# Fitting a nanobody to a Roadblock/LAMTOR2 domain from Kangiella

The site on this Kangiella Roadblock/LAMTOR2 domain-containing protein mixes two kinds of chemistry. Aromatic and aliphatic side chains lie close to acidic ones, so a binder has to cover greasy surface without stranding nearby charges away from water. All structures and binding effects described here come from computational prediction, with no laboratory measurement behind them.

Target sequence: MNKQHLENTFDVFINKYFDLEMISLCTADGFGILHKSKGKSDVELDRLSAITSSLVSLGDASSNQVIGGALNSTIVETDNGNLLIKKITMADKPLVLSIVTSKKMLLGEANYLIGQCEKRLSASF

Starting nanobody: DVQLVESGGGLVQAGGSLRLSCAASGFTVSRSATYWGRQAPGKGREWVSGIVGSDGYTAYASSVKGRFTISRDNAKNTLYLQMNNLKPEDTALYYCVKPRQPPGSLWAPLDENDYWGQGTQVTVSS

Folding the sequences together gives this model.
Amino acid sequence: MNKQHLENTFDVFINKYFDLEMISLCTADGFGILHKSKGKSDVELDRLSAITSSLVSLGDASSNQVIGGALNSTIVETDNGNLLIKKITMADKPLVLSIVTSKKMLLGEANYLIGQCEKRLSASF
Amino acid sequence: DVQLVESGGGLVQAGGSLRLSCAASGFTVSRSATYWGRQAPGKGREWVSGIVGSDGYTAYASSVKGRFTISRDNAKNTLYLQMNNLKPEDTALYYCVKPRQPPGSLWAPLDENDYWGQGTQVTVSS
């Protein structure tokens, strides 16, 4: 895993998109790999990994039980912004990519953005 | 009680290989973050390699990448460090480390208050 390429990728996205507030990468079972945010504390980032893992686990269970398919992504839309969580695979291992956006970013834009971030991350692995 | 017991250190000539072991108890290595750290004479503690989570994501310090391989045997609850092409600069006391709290990144600094083993000495002669 190339630390510098991963950090540079997150920095490029965080600096390019005004309404992108946070990018997070963690393992499927909730261990943080790297997080970047606009002014958030590191203490909150540890909790984000655990919360994200829990949401993915519940989303997987719900998807299998109700729809009959594996979870691809989860969206938490709120009055103050959006959390998008996407299951990805890098070097044949599962990861969870997350972004937090302001309310001003349309969900379609946010979904496109997280997909672009995923594509660029492959060079870090 | 969390315990970490390192073994496999010794004296080896430059270019040689060693495999370090860390027998862990009081936690499950496959559900944890665990690291190898080292301390060379007169220097501070240095993060060397880490493995995290059930899928075994690994990371390495730039000084050892391509020469060292971290792995684990989940059935034995044991962490390993395979060290190839050893250099005199690799001479250090090597520690197995478990963070007290899940780290926010793979490259999180080692903390004196984490769980540490007693260490195993590796000496590389020129």

Numbering runs sequentially along each chain and follows no antibody scheme. Every change is made in the nanobody and judged against the working design, the best sequence up to that round.

## CDR2 beside the aromatic patch

Round 1 makes G53->Y in CDR2, and predicted affinity is far lower. The glycine only grazes target D29 and F31, and with tyrosine the complex cannot be modelled reliably. There may be no room for a ring here, though an uncertain structure cannot confirm that. The starting sequence remains the working design.

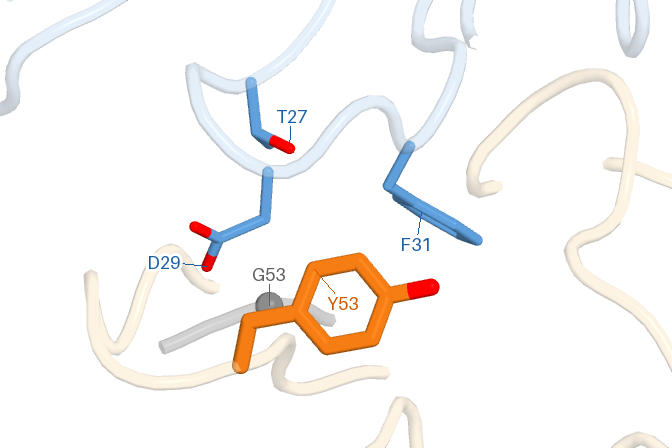
G53->Y near target T27, D29 and F31, with the old side chain in gray, the new one in orange and target residues in blue. The close-ups each come from a single predicted structure, whose polar contacts are dashed; only those that persist from model to model count as bonds in the text.

## The CDR3 loop

Round 2 makes P103->H in CDR3, giving a predicted gain. The proline sits at the fringe of target G32 and D46, whereas the histidine lies against target G30 and F31. The binder also shifts: its S105 meets target G32, its Y57 leaves target P94, and its L106 loses contact with target M1 and a backbone hydrogen bond to target I33. Better coverage of the phenylalanine plausibly outweighs these losses. H103 is kept.

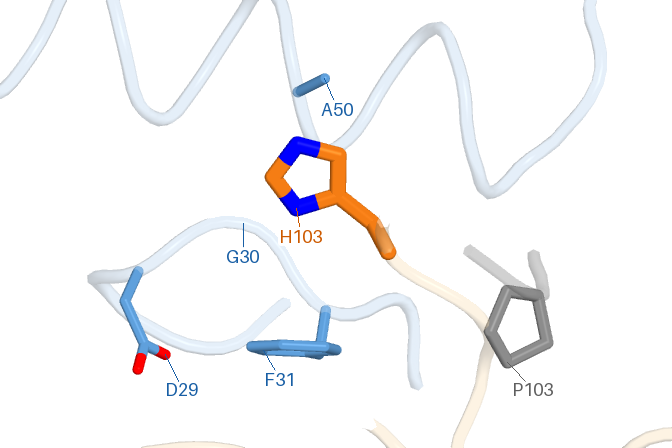
P103->H with target D29, G30, F31 and A50, the old binder overlaid on the new pose.

In round 3, S105->N in CDR3 is predicted to boost binding. The serine touches target G32 and hydrogen-bonds to target D46. Asparagine stays on G32 and also rests against target L45 and D46, so its extra reach probably helps fill the space beside that helix while remaining polar. N105 joins the working design.

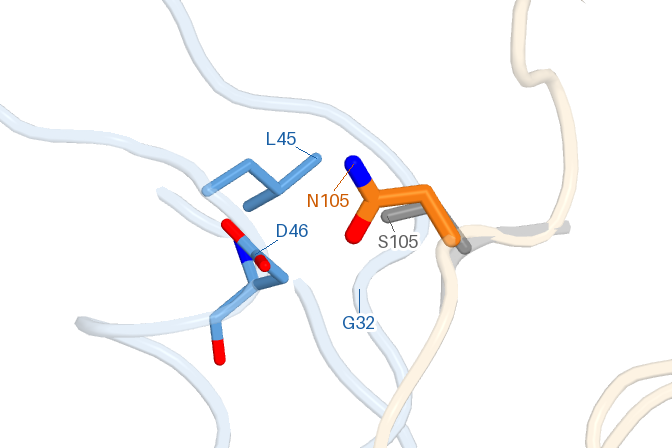
S105->N beside target G32, L45 and D46.

## CDR2 and CDR3 at the charged edges

Round 4 pairs Y57->F in CDR2 with Q101->K in CDR3, and predicted affinity is higher. The phenylalanine keeps the tyrosine's contacts with target M1, T27, K93 and L95, giving up a hydrogen bond to the target P94 backbone. Where the glutamine only brushes target D46, the lysine lies against it and forms salt bridges with both D46 and target E44.

Elsewhere, binder framework K65 gains a hydrogen bond to the target M1 backbone, and binder L106 returns to M1. Charge pairing is an attractive explanation, but this round cannot divide the credit between the changes. Both are carried forward.

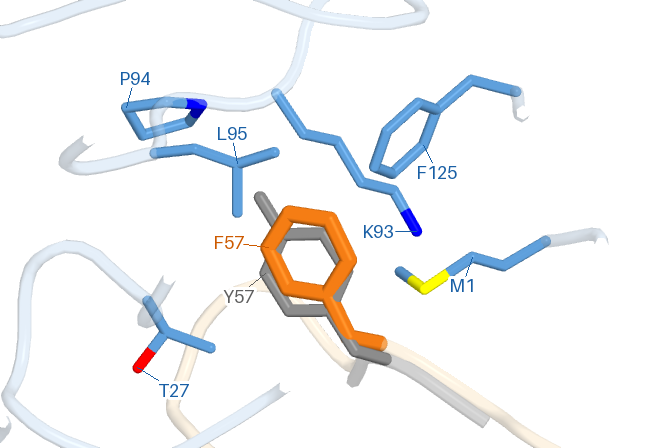
Y57->F among target M1, T27, K93, P94, L95 and F125.

Round 5 introduces D55->W in CDR2, which is predicted to stabilize the complex. The aspartate touches target P94 and hydrogen-bonds through its backbone to target K93. Tryptophan retains both interactions and spreads across target A28, D29 and K93. The broad ring likely buries more surface, and removing a negative charge near D29 may also help. W55 is adopted.

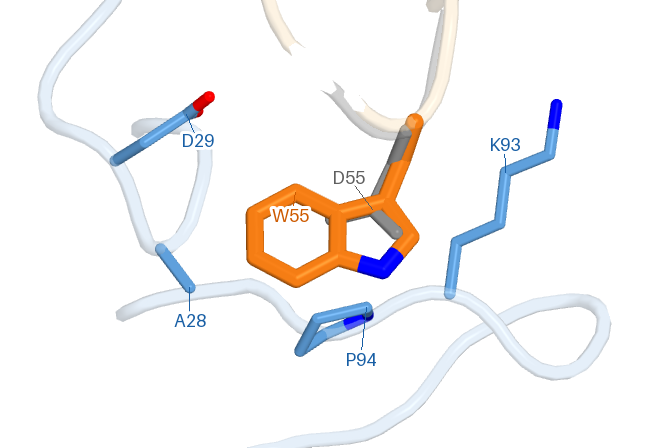
D55->W with target A28, D29, K93 and P94.

## Along CDR3

Round 6 makes L106->I in CDR3, and the result is a large predicted loss. Both isomers touch target I33 and share a backbone hydrogen bond with target G32, but only leucine reaches target M1. Binder W55 also loses its hold on target K93, whose hydrogen bond passes to binder G56, and binder N105 eases off target D46. Branching next to the backbone may disturb how the loop sits, even at equal hydrophobicity. L106 stays.

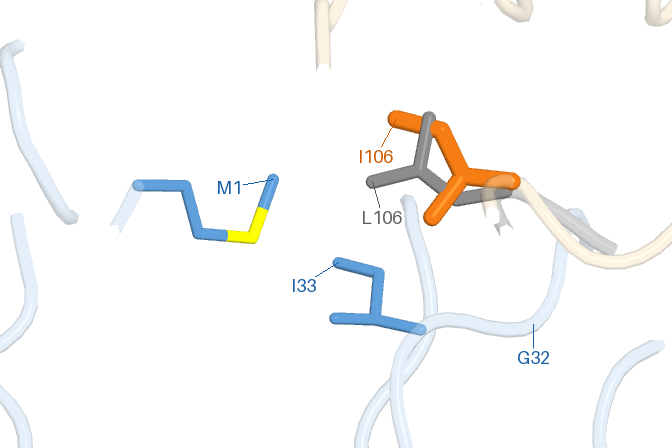
L106->I beside target M1, G32 and I33.

With H103->L in CDR3 in round 7, predicted binding is essentially unchanged. Leucine lacks the hydrogen bond that histidine now makes to the target D29 backbone, but it still covers target G30 and F31 and adds target A50. Either the new contact compensates or the bond contributes little. The working design keeps histidine.

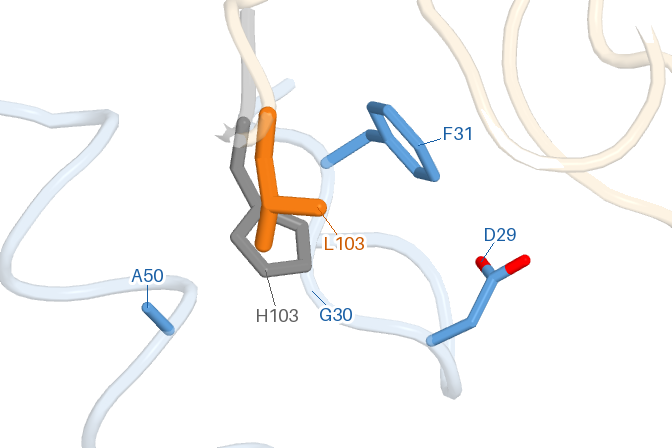
H103->L near target D29, G30, F31 and A50.

Round 8 reverses an earlier CDR3 change with N105->S, and predicted binding is reduced. Serine still touches target G32 and hydrogen-bonds to target D46, but it lacks the asparagine's close fit against target L45 and D46. This agrees with round 3 and suggests that a hydrogen bond alone falls short here. N105 is retained.

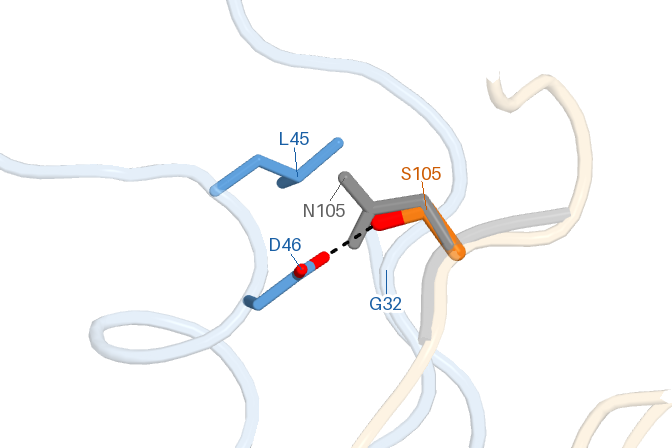
N105->S with target G32, L45 and D46.

## CDR1 and the surroundings of target F31

Round 9 places A33->R in CDR1, which is predicted to diminish binding sharply. Both side chains touch target F31, but with arginine the contacts farther away change. Binder W55 slips off target K93, binder K65 loses its bond to target M1, and binder K101 loses its salt bridge to target E44, while binder G56 gains a bond to K93. A long, charged side chain in an alanine-sized space probably displaces the binder. A33 stays.

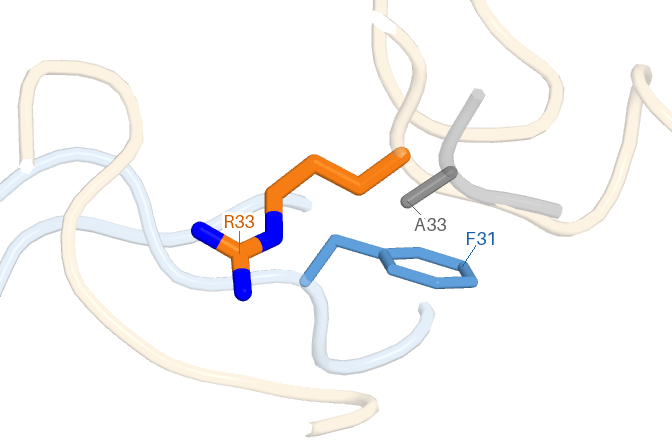
A33->R next to target F31.

Round 10 combines V29->L and R31->N in CDR1, leaving predicted affinity about level. Neither valine nor leucine at binder position 29 makes lasting contact with the target, and both arginine and asparagine at binder position 31 only skim target F31. These positions appear peripheral, and neither change is kept.

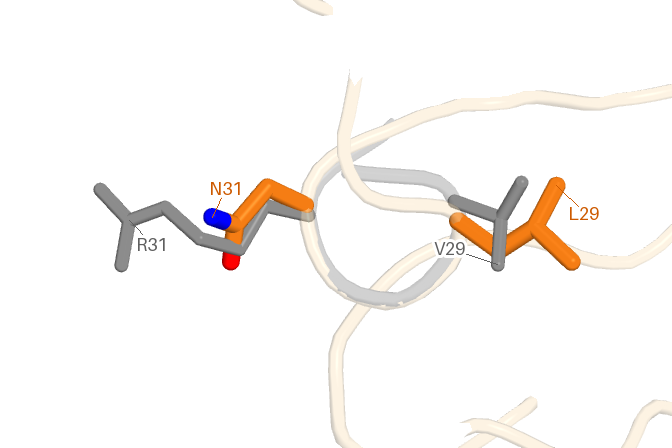
V29->L and R31->N, with no target residue near enough to be drawn.

Round 11 combines R31->K in CDR1 with K101->I in CDR3, and predicted affinity is much lower. Lysine at binder position 31 is as marginal to target F31 as arginine. Isoleucine at 101 cannot form the salt bridges to target E44 and D46, and scarcely reaches D46.

The interface also rearranges. Binder G104 gains backbone hydrogen bonds to target H35 and D46, and binder L106 gains one to target I33, while binder W55, H103 and N105 lose contact with target K93, G30 and G32, respectively. Lost charge pairing is the likelier cause, given the tolerance seen in round 10, but it is not isolated. Both changes are dropped.

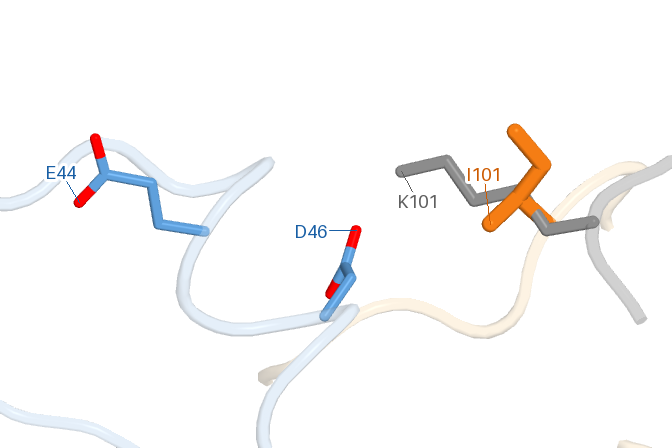
K101->I facing target E44 and D46.

In round 12, V52->T in CDR2 is predicted to destabilize the complex substantially. Threonine touches target F31 just as valine does, but binder A33 loses that ring and binder N105 loosens from target D46, while binder G56 gains a bond to target K93. Since the side chains are similar in shape, the likely cost is a hydroxyl placed against a nonpolar surface. V52 remains.

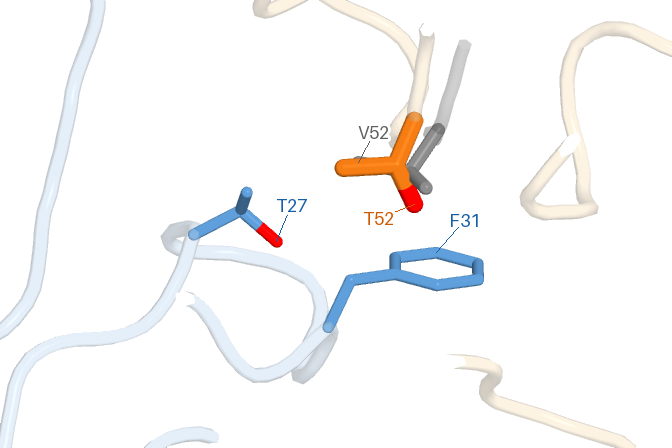
V52->T near target T27 and F31.

## CDR3 between the target's strand and helix

Round 13 makes H103->Q in CDR3, with no appreciable shift in predicted binding. Glutamine keeps target F31 but loses target G30 and the hydrogen bond to the target D29 backbone, and binder G56 picks up a bond to target K93. Together with the leucine result, this suggests that reaching F31 matters more than bonding to D29. H103 stays.

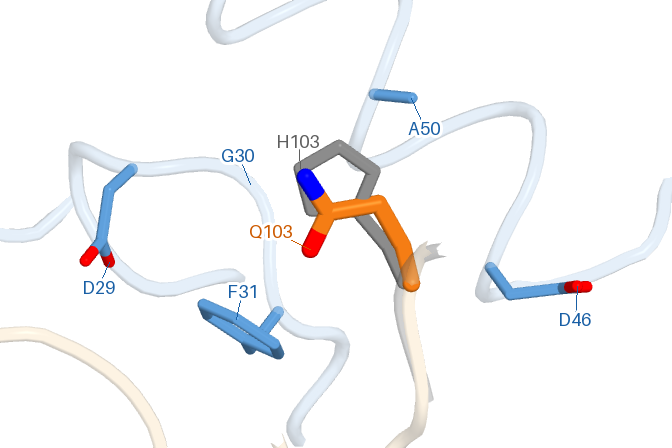
H103->Q among target D29, G30, F31, D46 and A50.

Round 14 tries N105->Y in CDR3, giving a predicted loss. Like asparagine, tyrosine lies against target G32, L45 and D46 and hydrogen-bonds to the D46 backbone. The contacts therefore do not explain the outcome, though the ring may be too bulky to sit comfortably. Asparagine is kept.

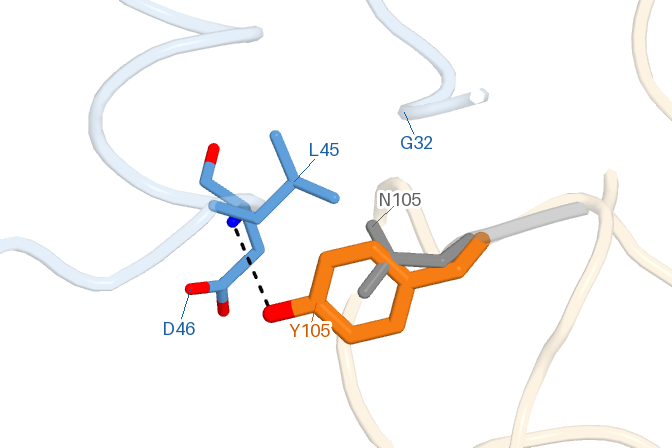
N105->Y against target G32, L45 and D46.

Round 15 makes H103->R in CDR3, and predicted binding is greatly reduced. Arginine gives up the histidine's contacts with target D29, G30 and F31 and only brushes target G32 and D46. In the shifted pose, binder G104 bonds to target H35 and D46, and binder F57 trades target T27 for I33. Binder W55 leaves target K93, and binder K65 loses target M1. The long, charged side chain seems unable to settle on F31 as histidine, leucine and glutamine do. H103 is retained.

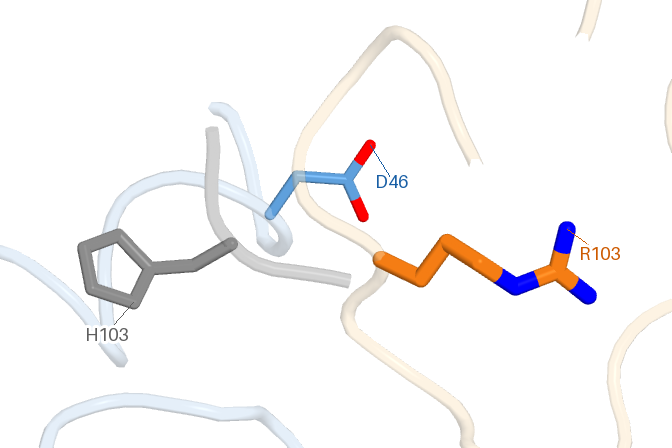
H103->R near target D46, the old binder overlaid on the new pose.

## What this target wants from a binder

The best design is the one reached in round 5, carrying D55->W, Y57->F, Q101->K, P103->H and S105->N. Its predicted affinity is far higher than that of the starting nanobody, and its interface is modelled with confidence.

Final nanobody: DVQLVESGGGLVQAGGSLRLSCAASGFTVSRSATYWGRQAPGKGREWVSGIVGSWGFTAYASSVKGRFTISRDNAKNTLYLQMNNLKPEDTALYYCVKPRKPHGNLWAPLDENDYWGQGTQVTVSS

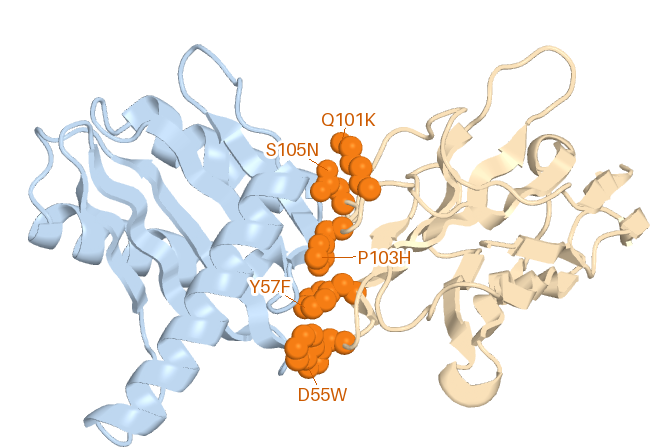
The whole final complex, with the target in pale blue, the binder in pale orange and the side chains that differ from the start as orange spheres.

The predictions favor close, uncharged cover for target F31: a small A33 and a nonpolar V52 on the binder, with a mid-sized residue at 103, where histidine, leucine and glutamine perform alike. Binder W55 suits the surface spanning target A28, D29, K93 and P94, with the aromatic F57 nearby. Binder L106 and W107 cover the hydrophobic patch around target M1 and I33, although W107 is never varied. Binder S54, also untested, hydrogen-bonds to target D29.

At the acidic edge, the predictions favor binder K101 facing target E44 and D46, with the caveat that it is only ever changed alongside another residue. Beside target L45 and D46, they prefer asparagine at binder position 105 to both the smaller serine and the larger tyrosine.

The changes to avoid, by these predictions, are tyrosine at binder position 53, arginine at 33 or 103, threonine at 52, isoleucine at 106 and probably a nonpolar residue at 101. Positive charge appears useful where it can pair with the target's acids and costly beside its phenylalanine.